# Fitting an antibody to an acidic, proline-studded surface

How do you grip a surface that mixes carboxylates with prolines, valines and exposed backbone? Charged and polar groups need partners if they are to give up water, while nonpolar ones need a close fit. That was the problem posed by a baseplate protein J-like domain-containing protein from Thalassospira.

Here was the target: MGESLGGPYSAVPDWPGRDASDIGHARITAFLVLDIQQSREKAEYVRNRIISQVATADPVLPEDDIVMNAYSVSIGPVTSVIEPTIDDTGEAPVAVHTADLLAAVERRIADIGTVWSGR

And here was the starting antibody Fv: VH: QVQLQQSGPRLVRPSQTLSLTCAISGDSITSRTAAWSWIRQSPSRGLEWLGRTYYKSSWRNDYAVSVKSRITVNPDTSRNQFTLQLNSVTPEDTALYYCARELYVEEPNTLYVDYWGQGTLVTVSS VL: QSALTQPASVSGSPGQSITISCTGTSSDGGLNVPVSWYQQHPDKAPKVLLYEDKPGSSGVSSRFSGSKSGNTASLTISGLQAEDQADYHCSSRGPRRTRVFGGGTKLTVL

Predicted starting complex, target first:
């Protein structure tokens, strides 16, 4: 049971509804690969910020960006922006659907492995 | 109705500090949906956004890279005003300066300028 | 420096439709953040027209419409009128929560 024929380590992160040709989904993929990686803590932090922002009743200025090594993320209830933390990469800011970012992060949490039940 | 009224000197000598004030009426500088910015315009560079201040649990600033080392935008909550301070000016800083309100819209998670001050032409010359 | 490129001038006759472009530069090949548009008559402050495809204020005529495709945002003015003769500026989010403007387009109504 420990071996898998269909699961090489090189697979690009995936989530329900991911479209490889979508620029927003490509940026979300880069964020997952470069910043979240295998960190459950980082993935849960992002998920919790999204849930909190979506639950806000008043249309107000958002909280500070989430700043990570490769990217910074401005969370909005519908649209989020992911941009390079350091300006010298040449990459532009990209607006993404917050629902897509949430789905991607929740799938990453599920993929990172087993959480001990009863904890 | 939101109105932005500018004041300040129109002539500044090189190496000195350019200081302008923008008084806000019809809104509060601590608005939860607005940021308060300075934009300048010159024939050679067109419109150039300089920076903003806004309140979110504490006062925050964002500044354009080109002026980040020289600019300060400060709120004055008691007078419902905000100021531009641009240090070490040169003749390249000669421009028409506007204060502005940027309004936050959740969809698509952006700010846009919805009110502009009347403009102040500042000349930097000896 | 402007990261948004606009044509220096465009012209049209009364009643025609014209389009003003705003093209981003990036290694990702697109203008992927919201764009806003401003109108400026001579010797006056700019005023907002649109953010994305929506009016930025209640007084904006429905003759102004916005669209975006690939790396280019477009402002379309239908039913061109003499009072549309003005400068037009696009703007978007820049790096590190900044804002950038295009170089501006002078519209001449013939």
């Amino acid at each position: 049971m420990g071996e898998s024929l269909g699961g090489p380590y090189s697979a690009v992160p995936d989530w329900p509804g991911r479209d490889a040709s979508d620029i927003g989904h490509a940026r979300i993929t880069a964020f997952l690969v470069l910043d979240i990686q295998q960190s459950r803590e980082k993935a849960e932090y992002v998920r919790n910020r999204i849930i909190s922002q979506v639950a806000t009743a008043d249309p107000v200025l958002p909280e500070d960006d989430i700043v990570m090594n490769a990217y910074s993320v401005s969370i909005g209830p519908v649209t989020s922006v992911i941009e390079p933390t350091i300006d010298d990469t040449g990459e532009a800011p990209v607006a993404v659907h917050t629902a897509d970012l949430l789905a991607a992060v929740e799938r990453r949490i599920a993929d990172i492995g087993t959480v001990w039940s009863g904890r | 109705q939101v109105q932005l009224q500018q004041s300040g000197p129109r002539l500044v000598r090189p190496s000195q500090t350019l200081s302008l004030t923008c008084a806000i009426s019809g809104d509060s500088i601590t608005s939860r949906t607005a940021a308060w910015s300075w934009i300048r315009q010159s024939p050679s560079r067109g419109l150039e956004w300089l920076g903003r201040t806004y309140y979110k649990s504490s006062w925050r600033n964002d500044y354009a890279v080109s002026v980040k080392s020289r600019i300060t935008v400060n709120p004055d909550t008691s007078r419902n005003q905000f100021t531009l301070q641009l240090n070490s000016v040169t003749p390249e800083d000669t421009a028409l300066y506007y204060c502005a309100r940027e309004l936050y819209v959740e969809e698509p998670n952006t700010l846009y300028v919805d009110y502009w001050g009347q403009g102040t032409l500042v000349t930097v010359s000896s | 420096q402007s990261a948004l490129t606009q044509p220096a001038s465009v012209s049209g006759s009364p009643g025609q439709s014209i389009t003003i472009s705003c093209t981003g530069t990036s290694s990702d090949g697109g203008l992927n953040v919201p764009v806003s548009w401003y109108q400026q008559h001579p010797d006056k402050a700019p005023k907002v027209l649109l953010y994305e495809d929506k009016p930025g204020s209640s007084g904006v005529s429905s003759r102004f419409s916005g669209s975006k495709s690939g790396n280019t945002a477009s402002l379309t003015i239908s039913g061109l009128q003499a009072e549309d003769q003005a400068d037009y500026h696009c703007s978007s989010r820049g790096p590190r929560r900044t804002r950038v403007f295009g170089g501006g387009t002078k519209l001449t109504v013939l």

Every structure and outcome you will meet was computed, with nothing measured at the bench. Numbering ran sequentially along each chain, and binder residues were labelled heavy or light. Each mutant was built on, and compared with, the best design so far, called the reference.

## The light chain's CDR3

The first change was light P95R, where proline only grazed target E83 and D87. It gave a predicted gain and became the reference. The arginine lay against target D87 and hydrogen-bonded to its backbone, which probably helped. Light D28 also lost a salt bridge to target R27 and an unfavorable approach to target E91, so the benefit may not have been entirely local.

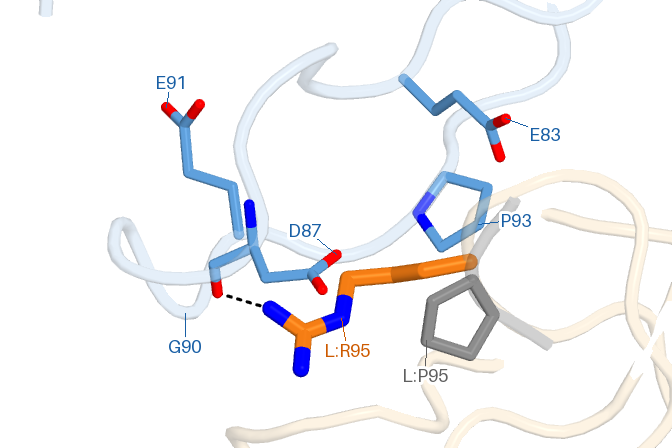
Light P95R near target E83, D87 and P93, with the old side chain gray, the new one orange and target residues blue. In every panel, a dashed line is a polar contact in that particular model; the text goes by what most predictions agree on, which may be fewer bonds.

## The heavy chain along target P59 to D64

Heavy R60K changed a CDR2 arginine that formed a salt bridge with target D64. The prediction hardly moved, and the reference stood. Lysine made the same bridge, so either positive side chain seemed acceptable.

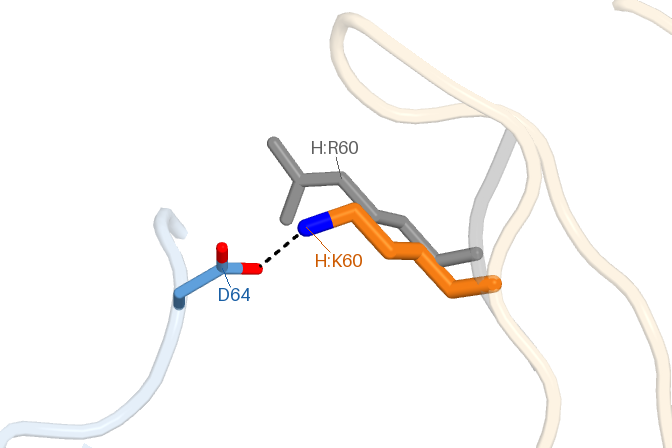
Heavy R60K beside target D64.

Heavy Y104F took the hydroxyl off a CDR3 tyrosine lying across target P59, V60, L61 and P62. The result was a predicted loss, so tyrosine stayed. Phenylalanine touched the same residues, with some reshuffling over on the light chain. Perhaps the hydroxyl mattered, but the contacts did not show why.

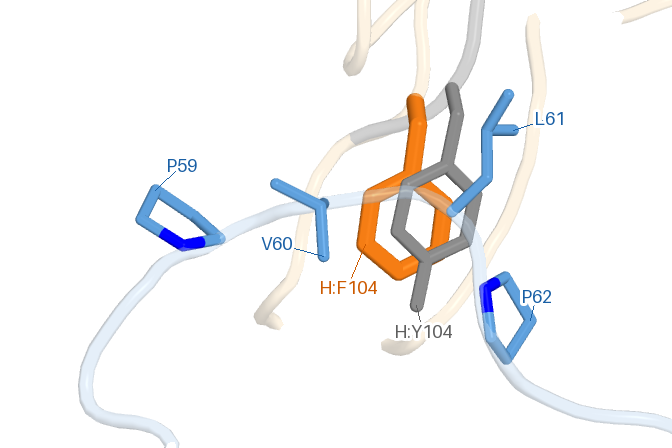
Heavy Y104F with target P59, V60, L61 and P62.

## The hydrophobic patches and their acidic neighbors

In CDR1, light V33G changed a valine that rested on target P93 and V94. A large predicted loss followed, and valine was retained. This mutant could not be placed reliably on the target. Glycine offers no side chain and loosens the backbone, and either effect could have unseated the loop.

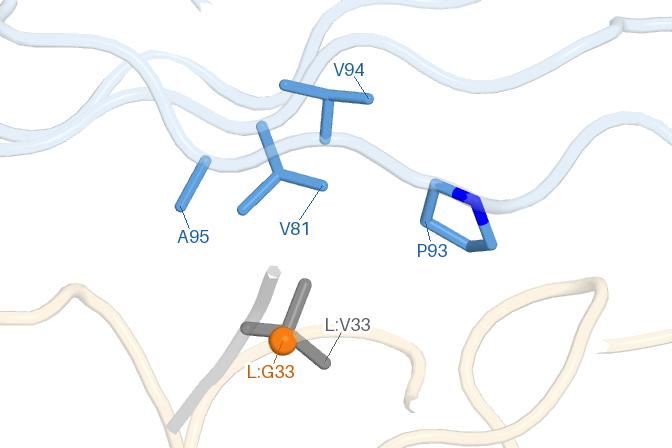
Light V33G near target V81, P93, V94 and A95.

What about light R93H? This CDR3 arginine formed salt bridges with target D65 and E83 while leaning on target V81. The predicted loss was large, and the reference held. Histidine made only glancing contact with target V81, E83 and P93. Being shorter and mostly neutral, it presumably could not replace the salt bridges.

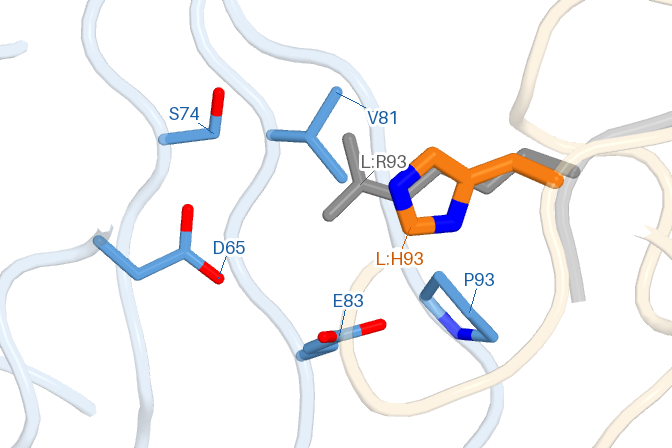
Light R93H among target D65, V81, E83 and P93.

Heavy Y104H returned to the tyrosine covering target P59 through P62. It produced a predicted loss and was set aside. Histidine hydrogen-bonded to the backbone of target V60, but its packing shrank to L61 and P62. Taken with phenylalanine, this suggested that the site preferred a large ring and a hydroxyl together.

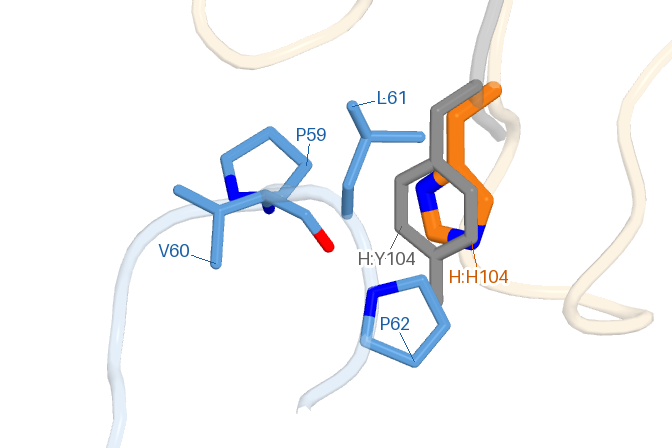
Heavy Y104H with target P59, V60, L61 and P62.

Light R93N put an amide in place of the arginine that engaged target D65, E83 and V81. Arginine stayed, because this brought a large predicted loss. No trustworthy bound arrangement emerged. Like histidine, asparagine probably lacked the necessary reach and charge.

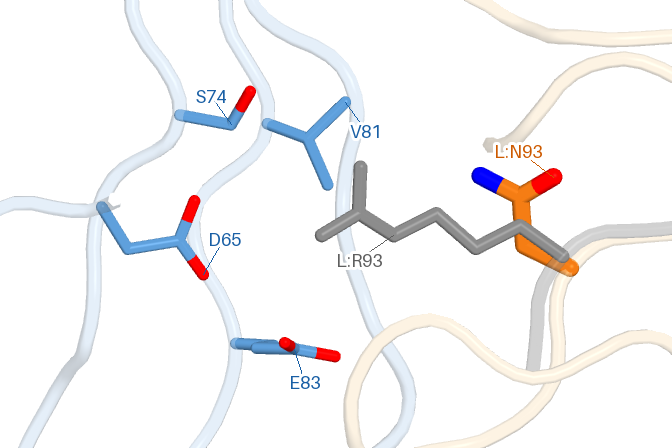
Light R93N among target D65, S74, V81 and E83.

Next door, light G94L added a side chain where glycine just brushed target E83 and P93. The outcome was a predicted loss, leaving the reference alone. Leucine scarcely touched those residues either, while light R95 traded its hydrogen bond to the backbone of target D87 for a salt bridge. The loop may have needed glycine's freedom to bend.

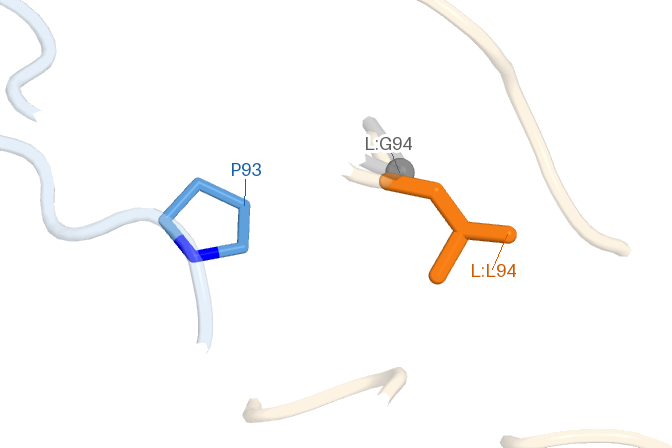
Light G94L beside target P93.

## The heavy CDR3 tip and the surrounding loops

Heavy E106R reversed the charge of a CDR3 glutamate sitting against target P59 and P77. With a predicted gain, this mutant became the reference. Arginine kept those contacts and hydrogen-bonded to the backbone of target T56 and D58. It can donate to carbonyls, as a carboxylate cannot, and its charge probably suited this acidic target. Elsewhere, heavy N109 picked up target G76, and light R95 formed a salt bridge with target D87.

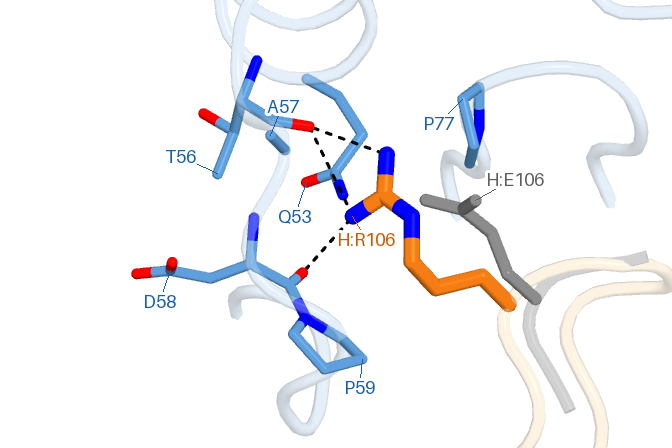
Heavy E106R near target T56, D58, P59 and P77.

Heavy Y55F altered a CDR2 tyrosine in only marginal contact with target L61. Predicted binding was essentially unchanged, and the change was not kept. Phenylalanine remained just as peripheral, so this hydroxyl apparently contributed little.

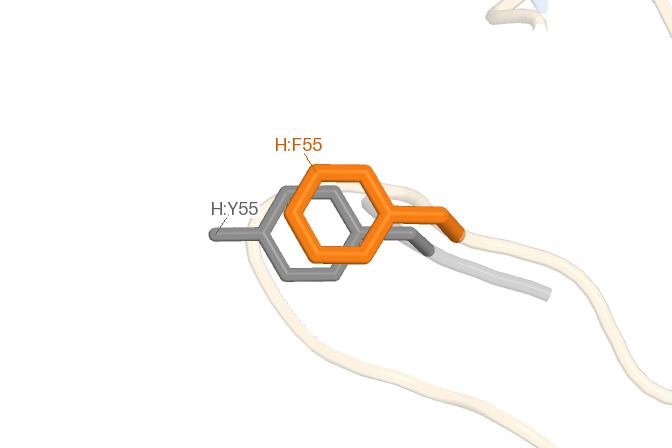
Heavy Y55F, with no target residue near enough to draw.

Light N32H changed a CDR1 asparagine that touched target I23 and V94 and bonded, backbone to backbone, with target A95. This was a predicted draw, so asparagine remained. Histidine preserved those interactions, and light D28 added a backbone hydrogen bond with target A92. A main-chain bond needs no particular side chain, which may explain the tolerance.

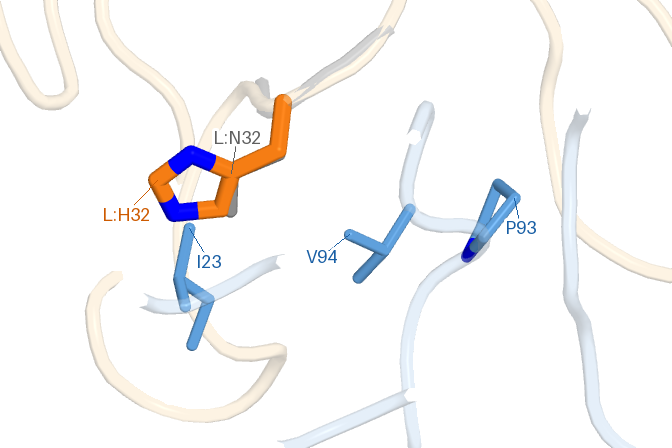
Light N32H with target I23, P93 and V94.

Back in CDR3, heavy P108L replaced a proline pressed against target T79. Here came a predicted gain, and the change joined the reference. Leucine itself hardly reached T79, but heavy E107 gained a backbone hydrogen bond to it. Heavy T33 also met target P59, and heavy K56 formed a salt bridge with target E63, although heavy R106 lost its bond to target D58. Removing proline's constraint plausibly let the interface settle.

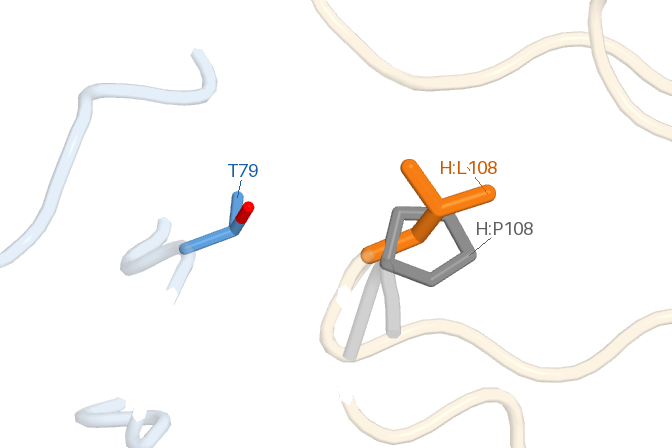
Heavy P108L beside target T79.

Heavy N109W changed the adjacent asparagine, which hydrogen-bonded to target S74 and to the backbone of S74 and T79, while resting on G76 and T79. The mutant showed a large predicted loss and was dropped. Tryptophan spread over target P62, S74 through P77, and T79. It still bonded to the serine, but the bonds to the backbone vanished, as did that of light R95 to target D87. Broader contact apparently could not repay them.

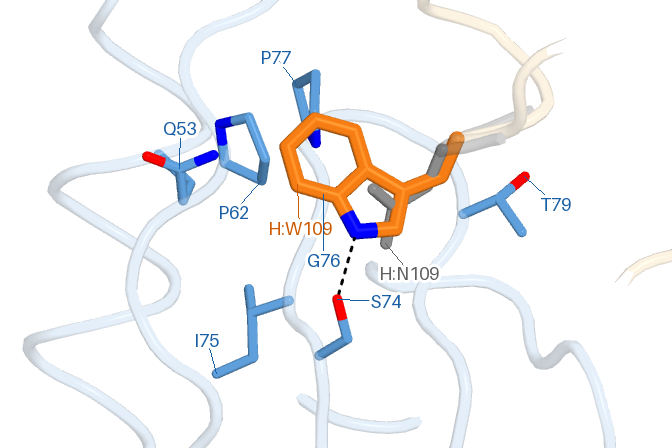
Heavy N109W among target P62, S74, G76, P77 and T79.

Heavy R60S revisited the CDR2 arginine paired with target D64. The prediction came out about level, and the reference kept arginine. Serine made no lasting contact, while heavy K56 let go of target E63 and moved its hydrogen bond from the backbone of target L61 to P62. These salt bridges therefore seemed dispensable.

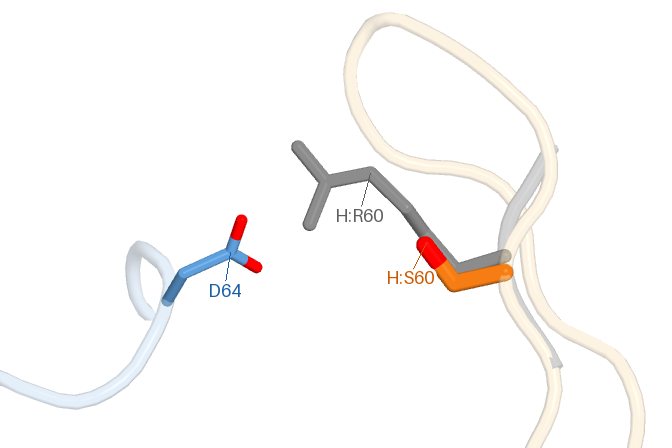
Heavy R60S beside target D64.

## The whole interface

The best design carried light P95R, heavy E106R and heavy P108L, together a large predicted gain over the start, with a confidently modelled interface.

Its sequence was: VH: QVQLQQSGPRLVRPSQTLSLTCAISGDSITSRTAAWSWIRQSPSRGLEWLGRTYYKSSWRNDYAVSVKSRITVNPDTSRNQFTLQLNSVTPEDTALYYCARELYVRELNTLYVDYWGQGTLVTVSS VL: QSALTQPASVSGSPGQSITISCTGTSSDGGLNVPVSWYQQHPDKAPKVLLYEDKPGSSGVSSRFSGSKSGNTASLTISGLQAEDQADYHCSSRGRRRTRVFGGGTKLTVL

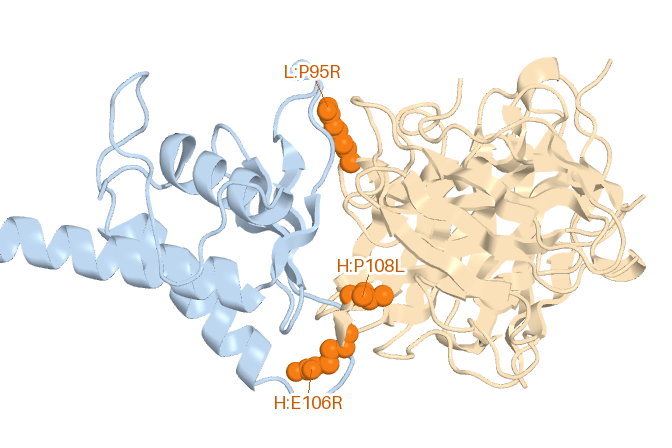
The final complex, with the target pale blue, the binder pale orange and the changed side chains as orange spheres.

So what did this target want? The predictions favored arginine where it could reach acids or exposed backbone: light 93 at target E83, light 95 at target D87, and heavy 106 at target T56. Charge at heavy 60 appeared optional.

For packing, they favored valine at light 33 against target P93 and V94, and tyrosine at heavy 104 across target V60 to P62. They preferred a compact hydrogen-bonding asparagine at heavy 109, facing target S74 and T79, with leucine over proline just before it.

And what did they argue against? Shorter, neutral residues at light 93, stripping the side chain from light 33, smaller rings at heavy 104, and added bulk at light 94 or heavy 109.